Mutating a nanobody against a bacterial sigma factor domain protein

The target is a bacterial RNA polymerase sigma factor 70 region 4 type 2 domain-containing protein, possibly just one domain of it: MMVETLQRFIAEELTDRQREAMVAVMFEGMPLEEAARRMDTNRNALYKLLHDARKKLKKRIEAEDLSPGEVLEAIGEG

The starting binder is a 119-residue nanobody: EVQLVESGGGLVKPGGSLRLSCAASGFKGRVLALFWFRQAPGKEREFVSAIARSGRINYADSVKGRFTISRDNAKNSLYLQMNSLRAEDTAVYYCVTLELDGGELRTYWGQGTLVTVSS

Structure prediction before any mutation:
């Protein structure tokens, strides 16, 4: 899976809030409580946002018959 | 203007080593992740390694234990140390970045550096 494909799926499938959460936590490595504070939410709600975002991306990747791939794992699968 | 310039490619015998570099400049936003991709003759481009802004690192299974990705934030540079090289590592190696600027994601590719592993 190419980087442009991940970029496109993030833009097409995720809400602005889901993208914001993914950037803060998965790309930037911000601790969940800090990210929750910055996003004016709580740890549980943020965890749900991230869970739903990952689910949307996995579903889209599978729908296009792609491997979830090293690119997705590089940014989010700890 | 974003520029990615790879260097360090060359001809090396099997079992040898090379260190690739990528000098990056011109970003307006934040670089979220940096990647190495490669393309062998007649094949599609494939993932080699990534390093996220968080410091998380991933490798393709075919290079684990032989290749090491690193970055120097002060110099805005990306590196790939390649050890125990094999003929199947022969490819053009690309530096790739994912940038976030003003809520928009953008992908940039370098022009590539050729690595040839041959007896």
């Amino acid at each position: 899976m190419m980087v442009e494909t991940l970029q496109r799926f993030i833009a097409e499938e995720l809400t602005d809030r889901q993208r914001e959460a993914m950037v803060a936590v998965m790309f930037e490595g911000m601790p969940l409580e800090e990210a929750a504070r910055r996003m004016d939410t709580n740890r549980n709600a943020l965890y749900k946002l991230l869970h739903d975002a990952r689910k949307k991306l996995k579903k889209r990747i599978e729908a296009e018959d792609l491997s979830p791939g090293e690119v997705l794992e590089a940014i989010g699968e700890g | 203007e974003v520029q990615l310039v790879e260097s360090g490619g060359g001809l090396v015998k099997p079992g040898g080593s090379l260190r690739l570099s990528c000098a990056a400049s011109g970003f307006k936003g934040r670089v979220l992740a940096l990647f190495w991709f490669r393309q062998a003759p007649g094949k599609e481009r494939e993932f080699v390694s990534a390093i996220a802004r968080s410091g998380r690192i991933n490798y393709a299974d075919s290079v684990k234990g032989r290749f090491t990705i690193s970055r120097d934030n002060a110099k805005n540079s990306l590196y790939l140390q390649m050890n125990s090289l094999r003929a199947e590592d022969t490819a053009v190696y690309y530096c790739v970045t994912l940038e976030l600027d003003g809520g928009e994601l953008r992908t940039y590719w370098g022009q590539g550096t050729l690595v040839t592993v041959s007896s």

The site is mostly helical. Target residues V3, I10, V23, F27, V71 and A74 offer hydrophobic surface, accompanied by polar Q7 and acidic E4 and E28. The nanobody meets it with framework residues and all three binding loops, CDR1 to CDR3. Numbering is sequential along each chain. Every structure and outcome here is a prediction, with no experimental measurement behind it.

The first trial makes L32V/L100Y, and the model says the pair strengthens the interface. In CDR1, the shorter valine keeps target F27 and trades target V23 for E28. In CDR3, tyrosine retains the leucine's contact with target V23 and also reaches R19. Its ring may cover more surface, though either mutation could explain the gain. This design becomes the current lead.

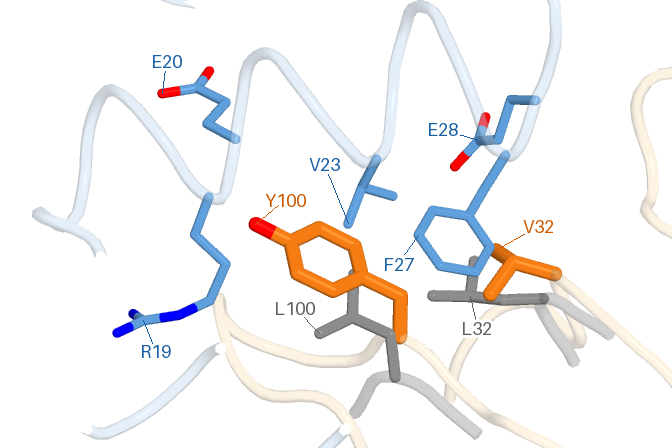
L32V/L100Y near target R19, V23, F27 and E28, with old side chains gray, new ones orange and target residues blue. Here and below, any dashes link polar atoms that lie close in one sampled model; the text follows the consensus of the predictions, so the two can differ.

V32W/R106T on the binder: predicted binding is far down against the current lead. Binder V32 lay against target F27 and E28, while R106 in CDR3 only grazed target Q7. The variant cannot be placed reliably, so crowding by tryptophan is only a guess.

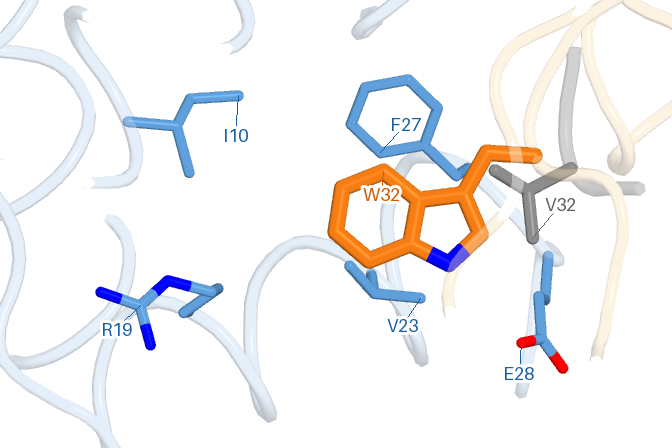
V32W laid onto the earlier pose, near target V23, F27 and E28.

Under T107K, interaction with the target is expected to be strongly disfavoured. This CDR3 threonine touched target V3 and E4 and hydrogen-bonded to Q7 through both backbone and side chain. No dependable pose emerges with lysine, whose long, charged chain probably fits poorly here.

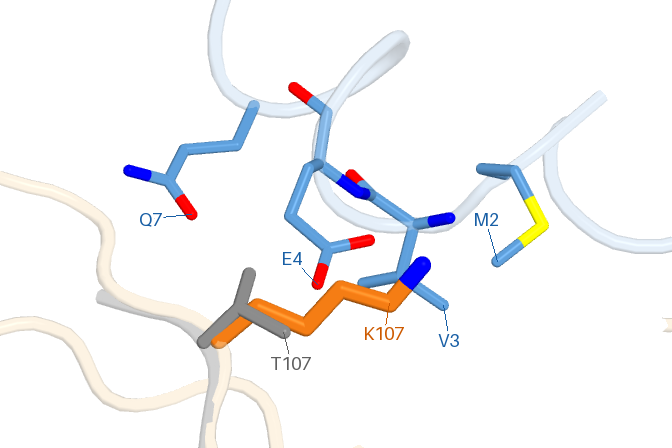
T107K laid onto the earlier pose, near target V3, E4 and Q7.

Here R53L/R56E, in CDR2, sharply lowers predicted binding. Binder position 53 still touches target E28 but loses its backbone hydrogen bond with F27. Position 56 stays against target A74 and G76. Removing two positive charges and adding a negative one plausibly suits this acidic surface badly.

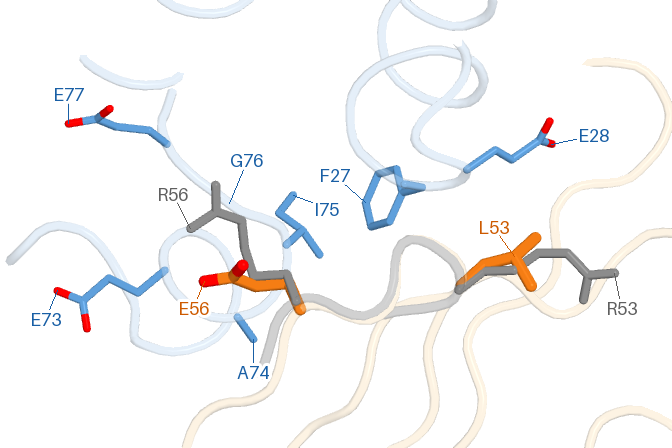
R53L/R56E beside target F27, E28, A74 and G76.

The model says D101Y strengthens the interface. Neither residue at this CDR3 position touches the target steadily, and binder V96 loses target V3, so contacts do not explain the gain. Shedding a negative charge may help against an acidic site. D101Y joins the current lead.

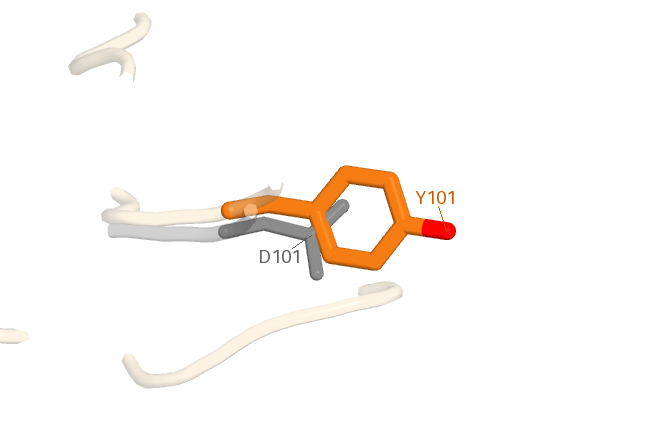
D101Y, with no target residue close enough to be drawn.

S54T/Y100L on the binder: computed binding falls far below the current lead, and no reliable pose is found. Binder S54 shared a backbone hydrogen bond with target F27 and touched E28, while binder Y100 spanned target R19 and V23. The starting design tolerated leucine at 100, so the branched threonine may share the blame.

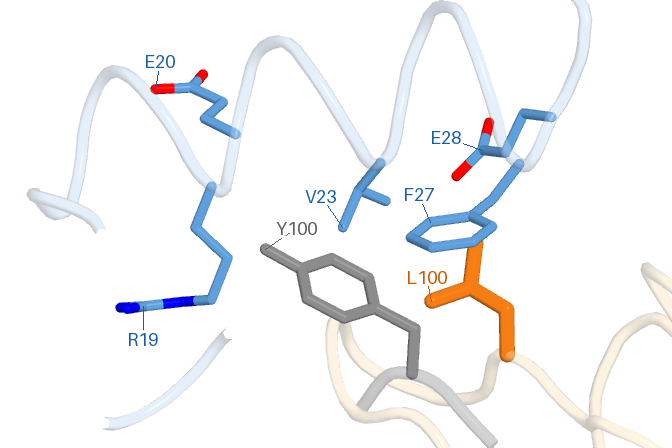
Y100L near target R19 and V23.

Under R30N/R56T, interaction is predicted to be heavily disfavoured. Binder R30 formed a salt bridge with target E28, and binder R56 hydrogen-bonded to the backbone of target E73. The variant's placement is uncertain, but these shorter, neutral residues probably cannot replace arginine's reach and charge.

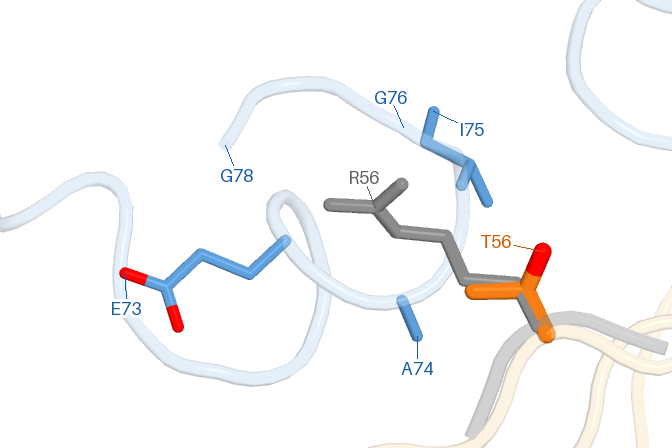
R56T laid onto the earlier pose, near target E73, A74 and G76.

Here L105I keeps predicted binding about steady. The CDR3 isoleucine preserves the backbone hydrogen bond to target Q7 and the contact with I10, and adds V23 and F27. Losses elsewhere, including binder N58's hydrogen bond to target E70, may offset this. The current lead keeps leucine.

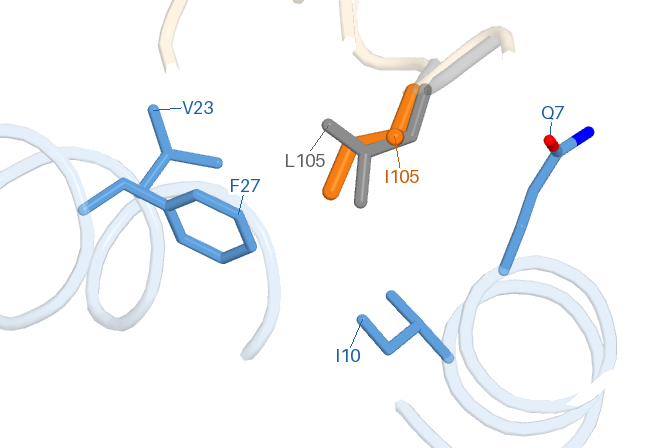
L105I among target Q7, I10, V23 and F27.

The model says A50M/R106Y weakens the interface. In CDR2, methionine rests against target A74, which alanine only brushed, while tyrosine, like the arginine before it, scarcely reaches target Q7. Binder R56 loses target G76. Disturbed neighbours or the lost positive charge may outweigh the added packing.

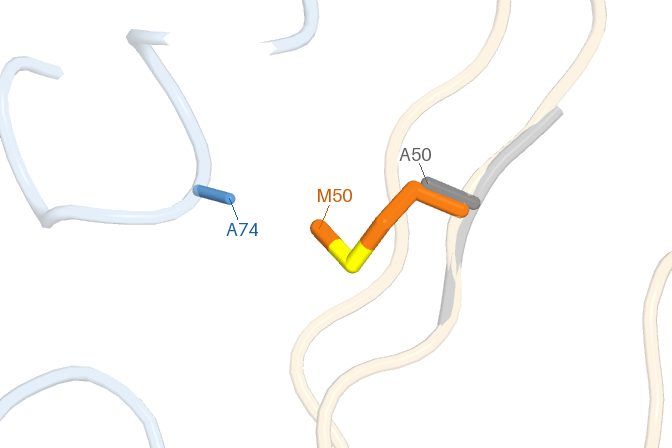
A50M beside target A74.

A52L/L98W on the binder: predicted binding is up. Leucine at 52 reaches target I75, where alanine made only glancing contacts with F27 and A74. In CDR3, L98 touched only target F27, whereas tryptophan also meets V3, L6, Q7, I10 and I75. Its broad ring appears to fill a largely hydrophobic hollow, although the trial does not separate the two mutations. Both enter the current lead.

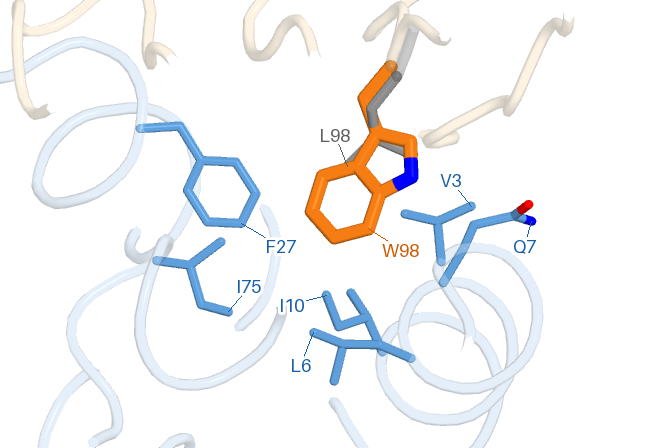
L98W among target V3, L6, Q7, I10, F27 and I75.

Under V32T/Y100N, interaction is expected to be strongly disfavoured. Both new side chains hydrogen-bond to target E28, but position 100 loses target R19. Polar groups must give up water to form such bonds, which may leave too little gain to replace the lost ring.

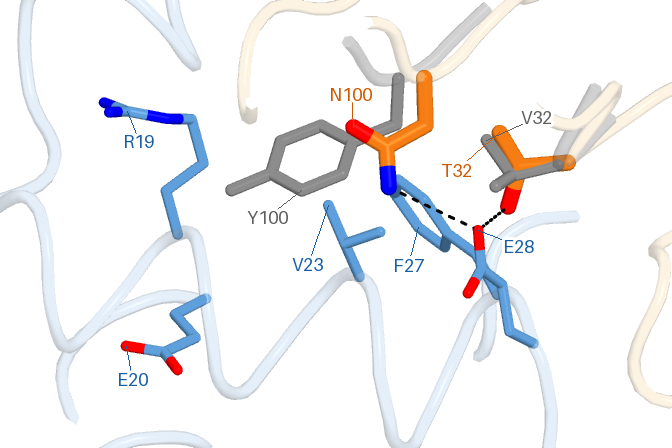
V32T/Y100N near target R19, V23, F27 and E28.

Here V32A/A50V lowers modelled binding. Alanine at 32 gives up valine's packing against target F27 and E28, merely skimming V23 and F27. Valine at 50 hardly touches the target, much like its predecessor, so it probably offers little compensation.

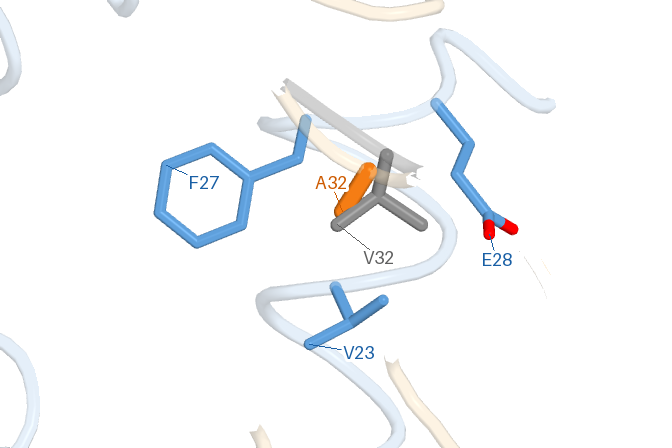
V32A near target V23, F27 and E28.

The model says R53Y/T107S weakens the interface. Tyrosine keeps the backbone hydrogen bond with target F27 and the contact with E28, but lacks arginine's complementary charge. Threonine, which in the current lead rests only against target E4, gives way to a serine that hydrogen-bonds to target Q7 instead. Lost charge or lost packing could be responsible.

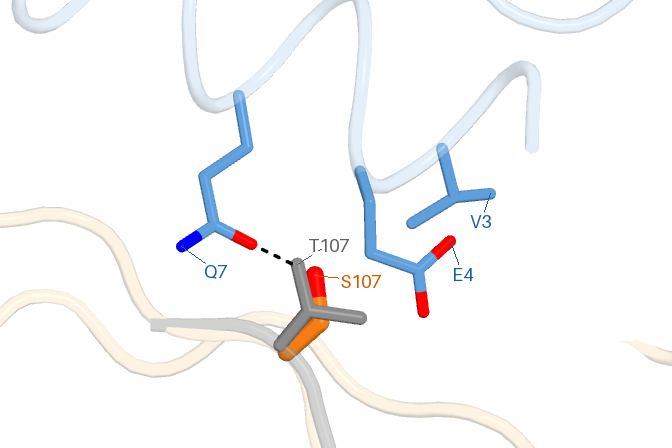
T107S near target V3, E4 and Q7.

V32Y/W98L on the binder: predicted binding is far down. Tyrosine at 32 keeps target F27 and adds V23 and a hydrogen bond to E28. Leucine at 98, however, retains only target F27 from the tryptophan's wide footprint. Emptying that hollow is a likely cause, though the bulk at 32 may contribute.

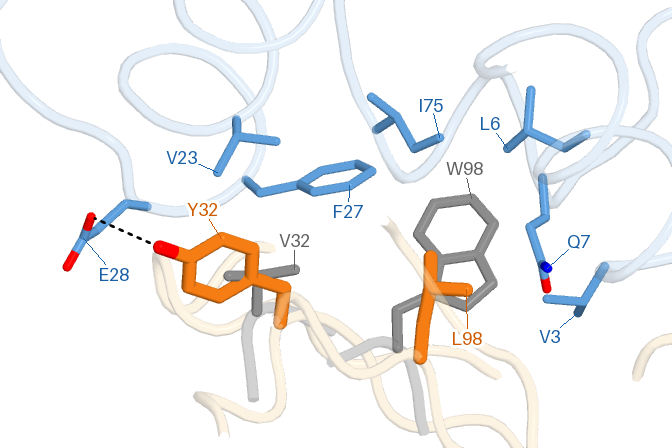
V32Y/W98L near target V3, L6, V23, F27, E28 and I75.

Under V32L/Y100E, interaction is computed to be greatly disfavoured. Leucine at 32 returns to target V23 and F27, leaving E28. Glutamate at 100 loses tyrosine's hold on target R19 and V23 and finds no stable partner. An opposite charge near target R19 seems no substitute for an aromatic ring.

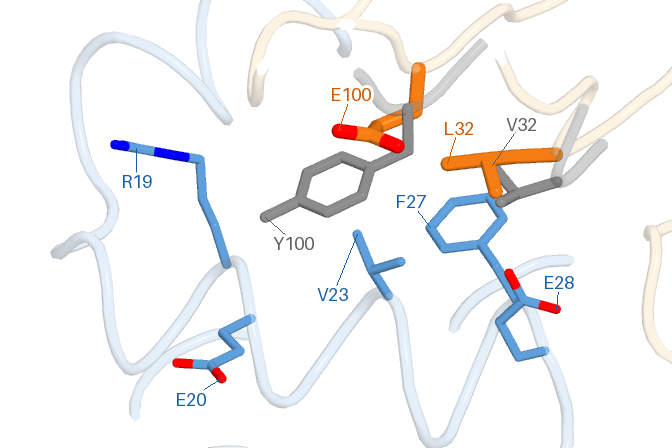
V32L/Y100E near target R19, E20, V23, F27 and E28.

Here L105Y/T107A sharply lowers predicted binding. Tyrosine keeps leucine's contacts with target I10 and F27 and adds hydrogen bonds to the backbone of R19 and V23. Alanine still touches target E4. Elsewhere, binder V32, F47 and W109 lose target E28, A74 and V3 respectively, suggesting that local gains come at the expense of the wider fit.

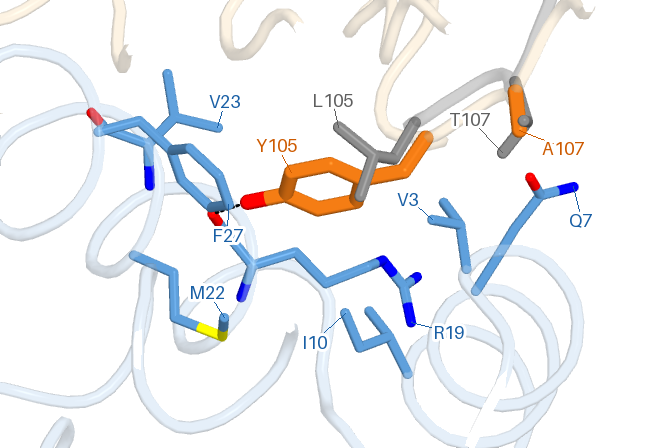
L105Y/T107A near target Q7, I10, R19, V23 and F27.

The best design overall carries L32V/A52L/L98W/L100Y/D101Y. Its interface is confidently modelled, and it is predicted to bind far better than the start.

Its sequence is: EVQLVESGGGLVKPGGSLRLSCAASGFKGRVVALFWFRQAPGKEREFVSAILRSGRINYADSVKGRFTISRDNAKNSLYLQMNSLRAEDTAVYYCVTWEYYGGELRTYWGQGTLVTVSS

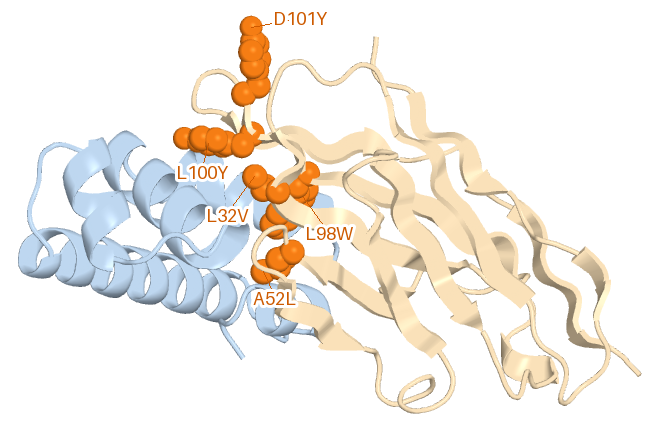
The whole final complex, with the target pale blue, the binder pale orange and the mutated side chains as orange spheres.

For this target, the predictions favour a hydrophobic centre on the binder: tryptophan at 98 among target V3, L6, I10, F27 and I75, leucine at 52 against target I75, compact valine at 32 beside target F27, and tyrosine at 100 across target R19 and V23. These arrived in pairs, so their individual shares are inferred. Binder position 105 accepts leucine or isoleucine, and 107 fares best as threonine. The binder's F35, F37, F47 and W109, never varied, supply further aromatic packing.

Around that centre, the predictions favour keeping binder arginines at 30, 53 and 56, preserving the backbone hydrogen bonds from 53 and 54 to target F27, and choosing tyrosine over aspartate at 101. They argue against lysine at 107 and, less directly, against added acidic residues, larger side chains at 50, and hydrogen bonds bought at the cost of hydrophobic packing.